# Designing an antibody Fv against Pseudomonas killer suppression protein HigA

Target, HigA: MSLDISYSDKKLRNICEKESVAKRHFPLAVVRTLHRRIDDICAADDLFDLPVTLDFLSRIPPGSFSIALSEGYSALFCAVDQKMPTDVHGNVNWQMVRRIKLVEISRDA

Starting Fv, with VH and VL each numbered sequentially: VH: EVQLVESGGGLVQPGGSLRLSCAASGFTFSIGLMHWVRQAPGKGLEWVASIVTKRGRTYYADSVKGRFTISADTSKNTAYLQMNSLRAEDTAVYYCARGLGLPSQRFFLYWGQGTLVTVSS VL: DIQMTQSPSSLSASVGDRVTITCRASQSISNNLAWYQQKPGKAPKLLIYSASNLQSGVPSRFSGSRSGTDFTLTISSLQPEDFATYYCQQVFDIPLTFGQGTKVEIK

A model of the two together, with the target as the first chain:
Amino acid sequence: MSLDISYSDKKLRNICEKESVAKRHFPLAVVRTLHRRIDDICAADDLFDLPVTLDFLSRIPPGSFSIALSEGYSALFCAVDQKMPTDVHGNVNWQMVRRIKLVEISRDA
Amino acid sequence: EVQLVESGGGLVQPGGSLRLSCAASGFTFSIGLMHWVRQAPGKGLEWVASIVTKRGRTYYADSVKGRFTISADTSKNTAYLQMNSLRAEDTAVYYCARGLGLPSQRFFLYWGQGTLVTVSS
Amino acid sequence: DIQMTQSPSSLSASVGDRVTITCRASQSISNNLAWYQQKPGKAPKLLIYSASNLQSGVPSRFSGSRSGTDFTLTISSLQPEDFATYYCQQVFDIPLTFGQGTKVEIK
């Protein structure tokens, strides 16, 4: 029913789960925003329930989006549903996505 | 056709209470968020509160935290704003608003007509 | 909180003029900015979303752009129906904040 979030590696998981770990890698404002985003995702049934704007990426592979963090940082996710939900035109049906993976946290150029 | 209709505005004394309603139609109410935005006479727009209509997670502006409560009833396709301990600076036209589609989720595509709340002795 | 500083507060212009309104964010918000038009006694109308994308049904004389934390709404050739107040809004983070508005008046 709710969104299921996973992480590309243990370091990313620890950053998202532990403020003390996250503060070693990112400024405090970025850490607070990241954890607010994760909290919102954990309380959501789907991507439409999130209170912030998502940036859906049209690059390959399909199913990627980013969420802006503070100070020019962003969090990159991809959909990892067993079968990618698509609409009648073959585009990702984002409303039906239930499993996402945090791939990286990076600073915009 | 998407429609949002506010009701419940009126004249109220400082310290009083008022409940606003936003009746919604033309979209799936239980998907996404509903928002309240206010505008004091002759002034700009101020975001007040938002609710995830299905799960009920809420967000408030600091100016109204502890005094206002946003809620939603998905069986009636209606969002509410309960306003308590009203102050003169709460005088405004209150709009409900909503985005549609993921890119416009907080980009307020649909707005109601607004309902006037006047807080005055 | 993210403050949006909009300029000018008001301007006077003639039909056919090119009009430029700017909005500056107090921190990076990426492209998470909207522009709204509001006429007296009416609700705001979404013009531009995601900084530069024209909302369906909005005339092509409206455009939006971003440079860093500076955002610009441009009306390439002002029409009589464009005399209104314009607001920017950041949608990057809660609280969602608006600029103070720019009133465009007929000269």

All structures and effects described here are predictions from a structural model, and none has been verified by measurement.

## CDR-L3 and the heavy-chain loops

Next to the starting design, the mutant VH Y59V with VL F92G/D93V is predicted to bind the target far worse. Originally, VH Y59 hydrogen-bonds to target D40 and rests against P51. VL F92 covers the target's A68–S70 strand, and VL D93 forms salt bridges with target R36 and R37. The swaps remove a hydroxyl, aromatic surface and a charge together, so blame cannot be assigned. The model cannot place the mutant reliably.

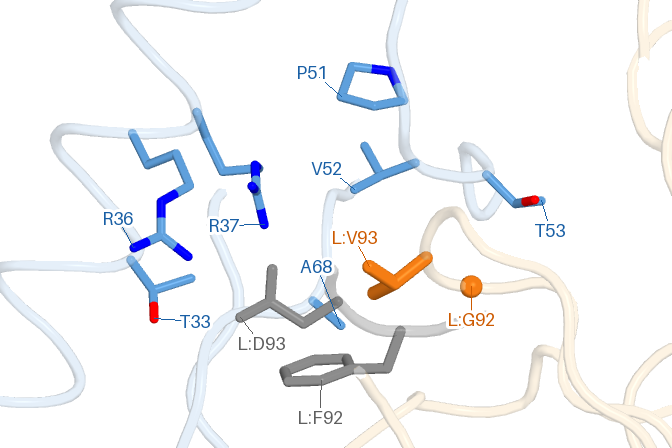
VL F92G/D93V near target R36, R37 and A68, with old side chains gray, new ones orange and target residues blue. Dashes in these pictures mark polar contacts in a single prediction; a bond that most other predictions lack is treated as absent in the text.

VH S104N on the binder lowers predicted binding relative to the starting design. This CDR-H3 serine has no lasting contact with the target, and the mutant's placement is uncertain, so the contacts do not explain the loss.

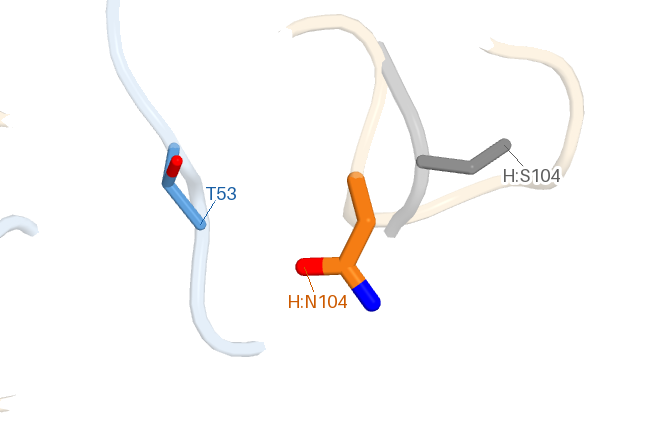
VH S104N beside target T53.

For VL F92L, computed affinity is lower than that of the starting design. VL F92 lies across target A68, L69 and S70, while its backbone hydrogen-bonds to R37. Leucine is still hydrophobic, but its smaller, branched shape may cover the strand less well than a flat ring. No dependable pose emerges to test that idea.

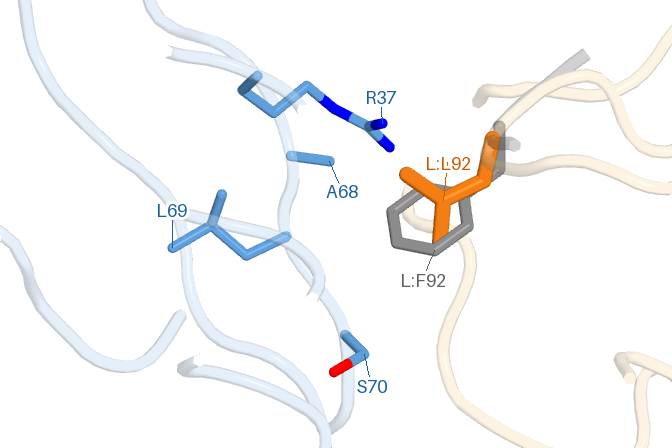
VL F92L with target R37, A68, L69 and S70.

## CDR-H1 beside target F48 and D49

VH G32A probably leaves the binder holding the target much less tightly. The glycine only grazes target F48 and D49, yet adding a methyl group leaves the complex poorly defined. There may be no room for a side chain, or the loop may need a backbone shape that favors glycine.

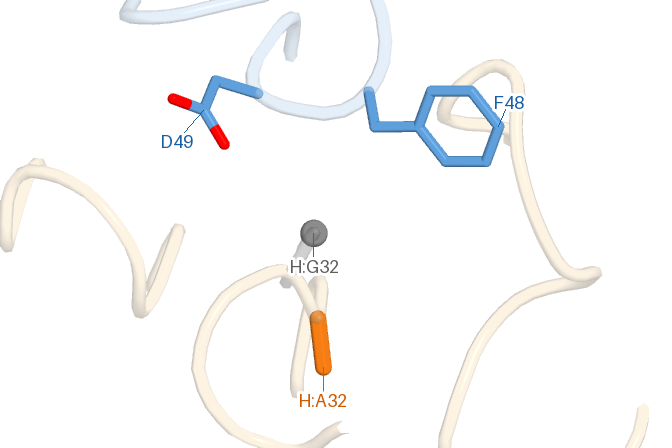
VH G32A near target F48 and D49, laid onto the earlier design's pose.

In this model, VH L33W appears to make the binder far worse at binding the target. The leucine sits against target D49. Tryptophan is much bulkier and plausibly crowds this spot, although its own contacts cannot be established.

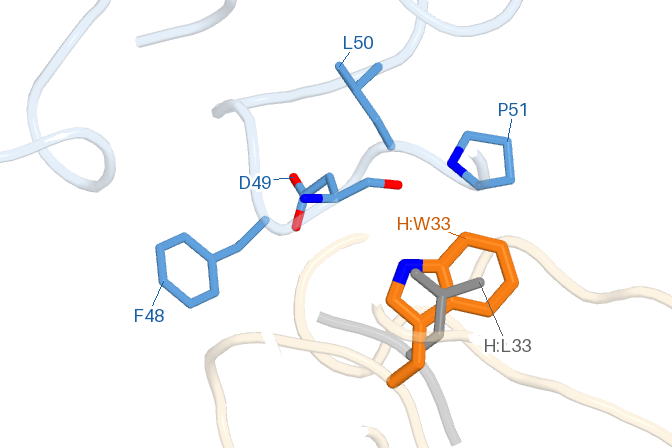
VH L33W beside target F48, D49, L50 and P51.

## CDR-H2 and CDR-H3

Predicted binding after VH L33Y/L102S/R106Q is much weaker, and the mutant has no trustworthy pose. VH L102 normally nestles among target L47, F48, F56 and W94, a hydrophobic patch that a small, polar serine should suit poorly. Tyrosine at VH 33 adds bulk much as tryptophan did. VH R106 touches target P51 and hydrogen-bonds to its backbone. The effects of these swaps cannot be separated here.

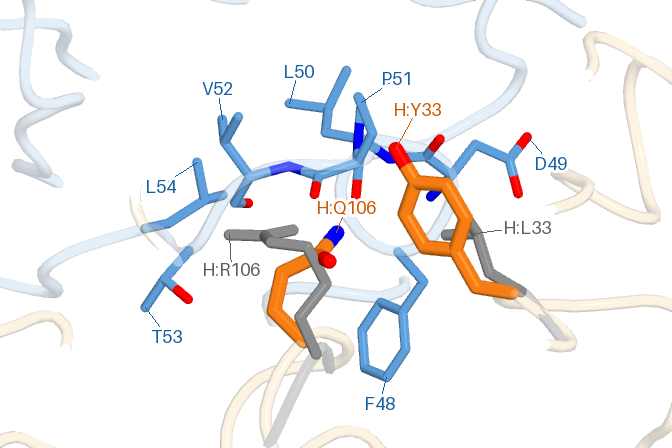
VH R106Q and L33Y along target F48–L54, laid onto the earlier design's pose.

Compared with the starting design, VH R55Y/L102I with VL F92I is expected to bind far worse. Tyrosine cannot reproduce the salt bridge between VH R55 and target D45. The isoleucines keep their sites hydrophobic but branch close to the backbone, changing the shapes offered to the target's F48 patch and A68–S70 strand. Any of these could matter, and the new arrangement is unresolved.

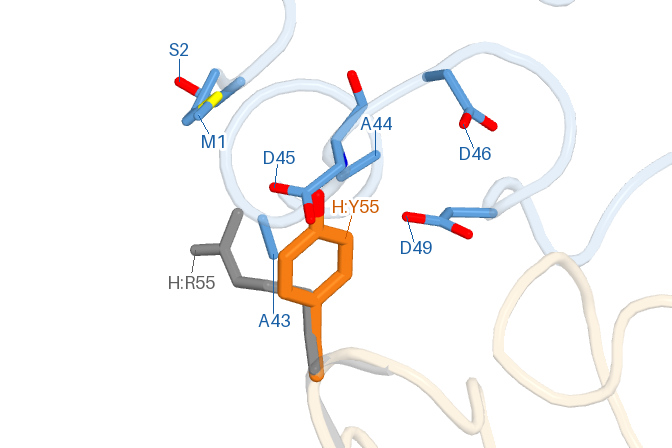
VH R55Y near target A43, D45 and D49, laid onto the earlier design's pose.

VH Y59I/G101L with VL N32T sends predicted binding sharply down. Isoleucine lacks the hydroxyl that VH Y59 offers target D40. VH G101 only brushes target F48, and VL N32 is in faint contact with target T53 and A68. Both mutants lacking VH Y59 fare badly, but each carries other swaps and neither docks convincingly.

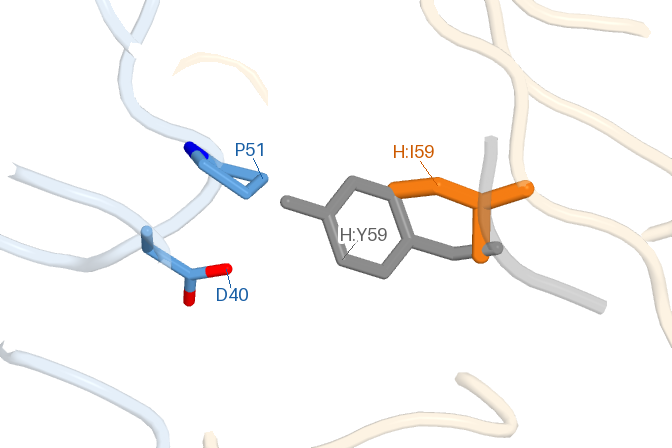
VH Y59I with target D40 and P51.

The mutant VH L102P with VL S28D has much lower computed affinity than the starting design. Proline shortens the side chain that reaches the target's F48 patch and constrains the CDR-H3 backbone. VL S28 merely skims target G72. The lost leucine is therefore the likelier cause, though the mutant's pose is too uncertain to confirm it.

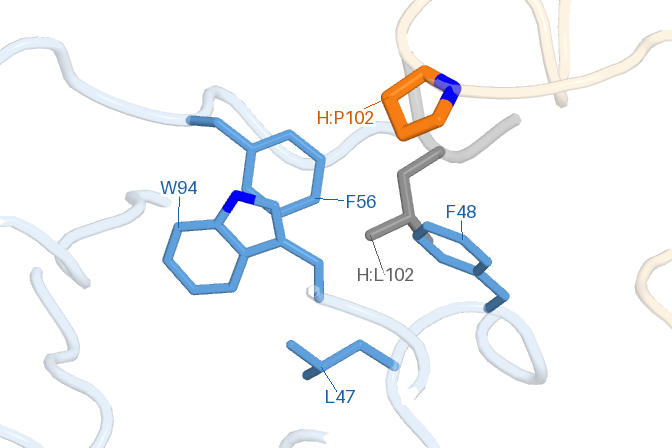
VH L102P with target L47, F48, F56 and W94.

VH R106Q alone probably makes the binder hold the target much more tightly, and this mutant becomes the best design so far. Like arginine, glutamine touches target P51 and hydrogen-bonds to its backbone. Elsewhere, VH I31 gains contact with target Q95 and VH R55 with target A43, while VH F107 eases away from target T53.

These modest shifts do not fully explain so large a gain. A shorter, neutral donor may suit the site because it satisfies the backbone without confining a charge. The same swap was part of VH L33Y/L102S/R106Q, which shows how companion changes can hide a useful one.

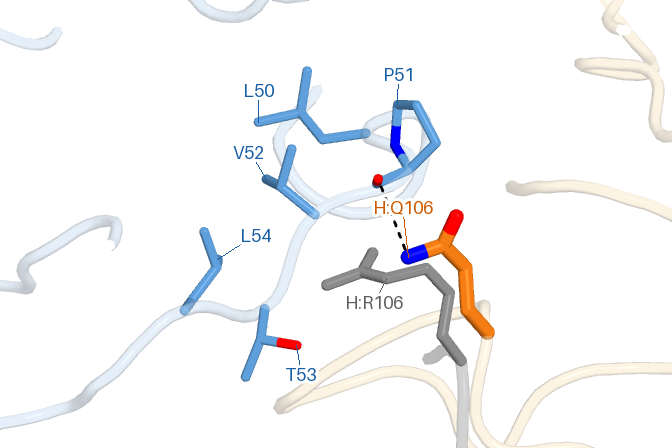
VH R106Q beside the target's L50–L54 loop.

## The light-chain loops and their CDR-H3 neighbors

In this model, adding VH F107Y and VL D93L/L96Y appears to improve binding, and the swaps are carried forward together. VL L96 had no stable contact, whereas tyrosine reaches the backbone of target P51 with a hydrogen bond. VL L93 gives up the salt bridges to target R36 and R37 and lies against R36, whose long side chain offers nonpolar surface. VH 107 stays in slight contact with target T53.

Nearby, VH Q105 gains a hydrogen bond to the target's L50 backbone, VH Q106 meets target V52, and VL F92 meets target T33. Some contacts disappear, including a backbone hydrogen bond from VH G32 to target D49. No swap can take sole credit, but the salt bridges are evidently dispensable in this combination.

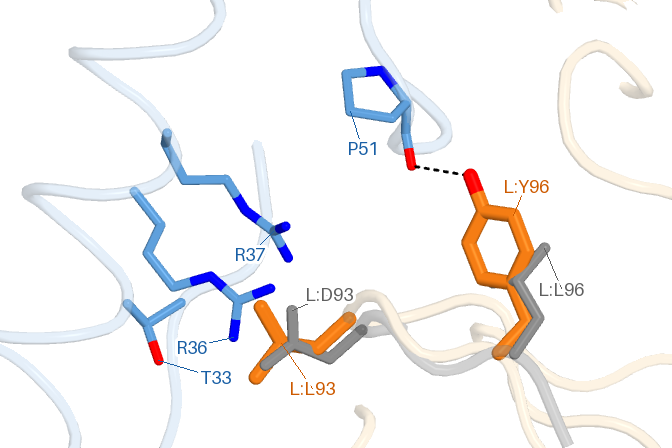
VL D93L/L96Y with target T33, R36, R37 and P51.

Predicted binding after VH S104N with VL S28D is stronger again, making this the best design so far. VL S28 only grazed target E71 and G72. The aspartate settles against target S70 and E71 and hydrogen-bonds to the backbone of E71 and G72, plausibly through their amide NH groups. VH N104 just reaches target T53, and VH Q105 loses its hydrogen bond to the target's F48 backbone.

Both swaps appeared earlier in mutants that scored below the starting design, so context matters. The new contacts point to VL D28 as the main contributor.

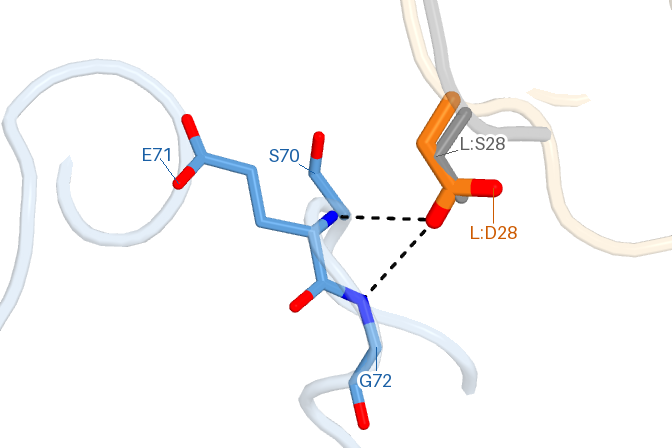
VL S28D with target S70, E71 and G72.

## The CDR-H3 tip and the interface edges

Next to the best design so far, VH P103Y/Q105L is predicted to bind far worse. VH P103 rests on target L54 and F56 and shares a backbone-to-backbone hydrogen bond with L54. Tyrosine touches target F48 and F56 instead, losing that bond. Leucine at VH 105 retains contact with target F48 but cannot hydrogen-bond to the L50 backbone. VH I31 and L102 also lose contact with target F48 and L47, respectively, and a new hydrogen bond from VL N32 to target T53 does not appear to compensate.

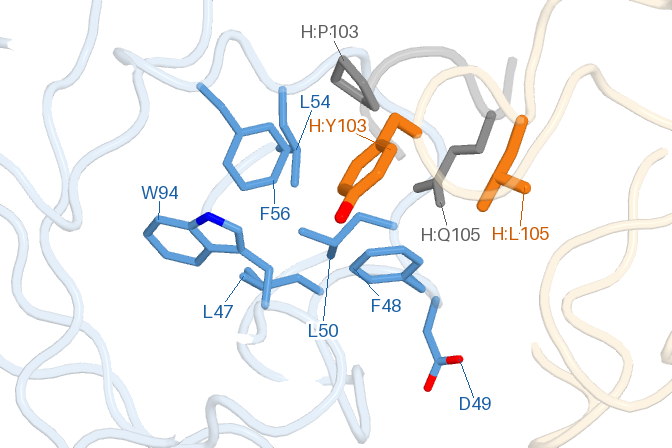
VH P103Y/Q105L among target L47, F48, L50, L54 and F56.

VH G101Q/P103Y brings predicted binding down relative to the best design so far. VH 101 makes no persistent contact as either residue. This time VH Y103 keeps the backbone bond to target L54, but it again gives up proline's snug fit against that residue, and VH L102 again leaves target L47. Proline may help hold the loop in shape.

Hydrogen bonds also shift: VH N104 gains one to target T53, VH Q105 trades the target's L50 backbone for that of F48, and VH Y59 loses target D40. VH K54 comes close to the like-charged target R98.

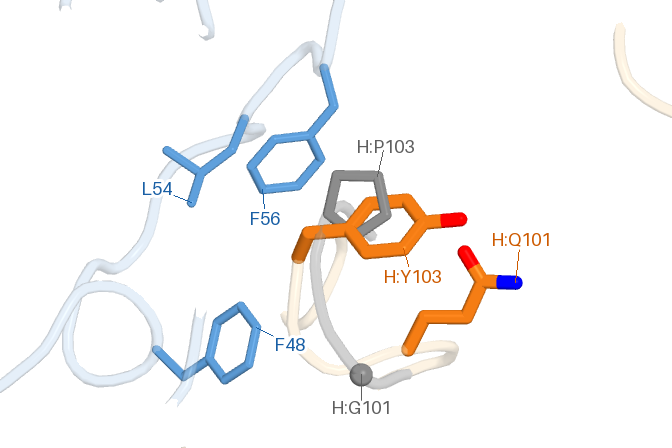
VH G101Q/P103Y near target F48, L54 and F56.

With VH Q105L alone, computed affinity is lower than that of the best design so far. Leucine still lies against target F48, so the lost hydrogen bond to the L50 backbone is the likely cost. A position beside an aromatic ring can still need a polar tip. The drop is smaller than with VH P103Y/Q105L, suggesting that the tyrosine added its own penalty.

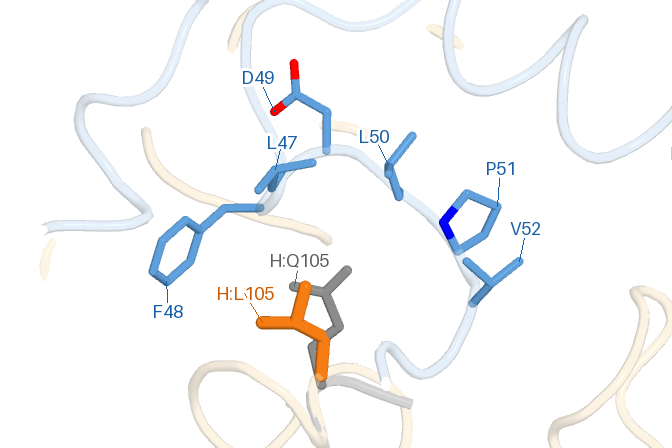
VH Q105L beside target L47–V52.

VH V52A/G101Q probably leaves the binder holding the target about as tightly, and it is not carried forward. Alanine preserves valine's contact with target D49, and VH Q101 again finds no partner. VH L33 loses contact with target D49, and VL D28 loses its bond to the target's G72 backbone.

As in VH G101Q/P103Y, VH Y59 loses its bond to target D40 and VH K54 approaches target R98. Since these shifts are tolerated here, the earlier decline more likely came from VH P103Y.

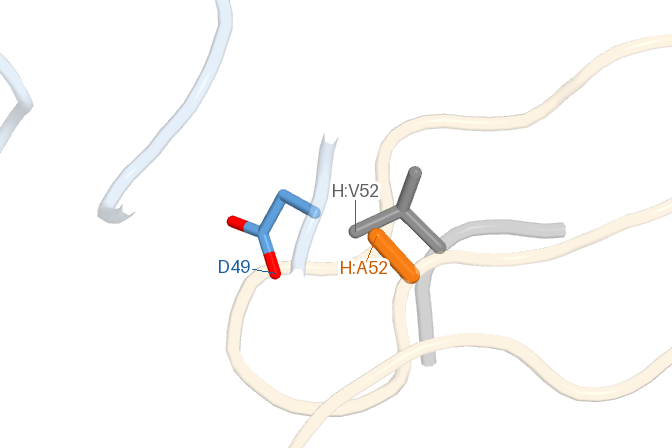
VH V52A beside target D49.

In this model, the reversion VL D28S appears to weaken binding, so the aspartate stays. Serine makes only glancing contact with target E71 and loses the backbone hydrogen bonds to E71 and G72, although VL N32 gains a bond to target T53. This mutant isolates the value of VL D28. An acid can work beside a glutamate when its partner is the backbone.

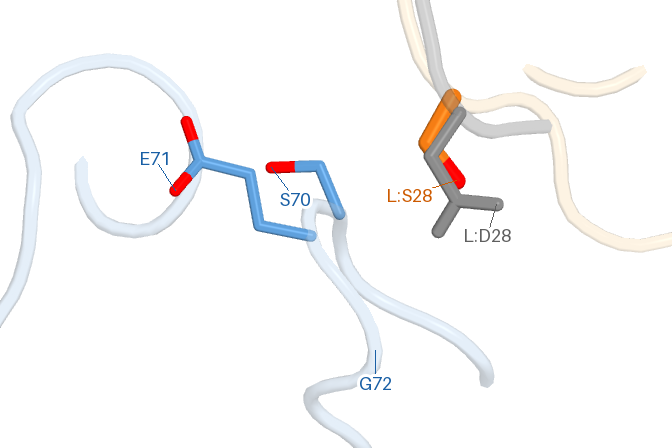
VL D28S with target S70, E71 and G72.

## What HigA wants from a binder

The best design overall carries VH S104N/R106Q/F107Y and VL S28D/D93L/L96Y. Its interface is modelled with confidence, and it is predicted to bind far better than the starting Fv.

Final sequence: VH: EVQLVESGGGLVQPGGSLRLSCAASGFTFSIGLMHWVRQAPGKGLEWVASIVTKRGRTYYADSVKGRFTISADTSKNTAYLQMNSLRAEDTAVYYCARGLGLPNQQYFLYWGQGTLVTVSS VL: DIQMTQSPSSLSASVGDRVTITCRASQDISNNLAWYQQKPGKAPKLLIYSASNLQSGVPSRFSGSRSGTDFTLTISSLQPEDFATYYCQQVFLIPYTFGQGTKVEIK

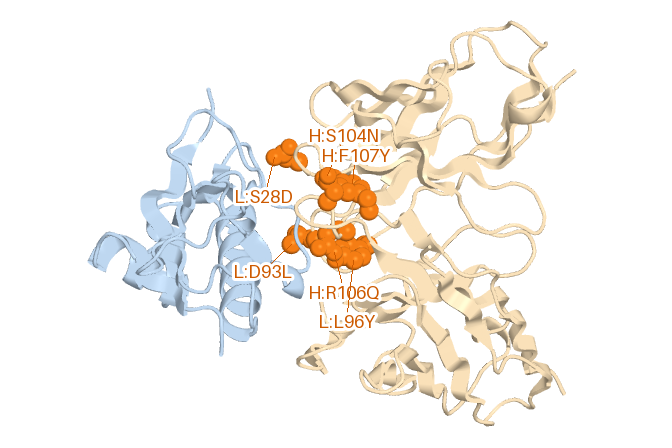
The final complex, with HigA pale blue, the Fv pale orange and side chains that differ from the start as orange spheres.

The predictions favor a compact hydrophobic CDR-H3 tip, with VH L102 and P103 covering target L47, F48, L54 and F56. Around it they favor neutral hydrogen-bond donors aimed at the target's L50–P51 backbone: glutamine at VH 105 and 106, and tyrosine at VL 96, though the tyrosine was never tested alone.

At the edges, they favor aspartate at VL 28 for the target's E71–G72 backbone and phenylalanine at VL 92 over its A68–S70 strand. Leucine is accommodated at VL 93 beside target R36. The acidic target residues D45 and D40 pair with VH R55, R57 and Y59, whose individual contributions remain untested.

The predictions argue against enlarging VH G32, placing large aromatics at VH 33 or 103, removing the polar tip of VH Q105, or restoring arginine at VH 106. Every mutant that replaced VH L102 also fared badly, though always alongside other swaps.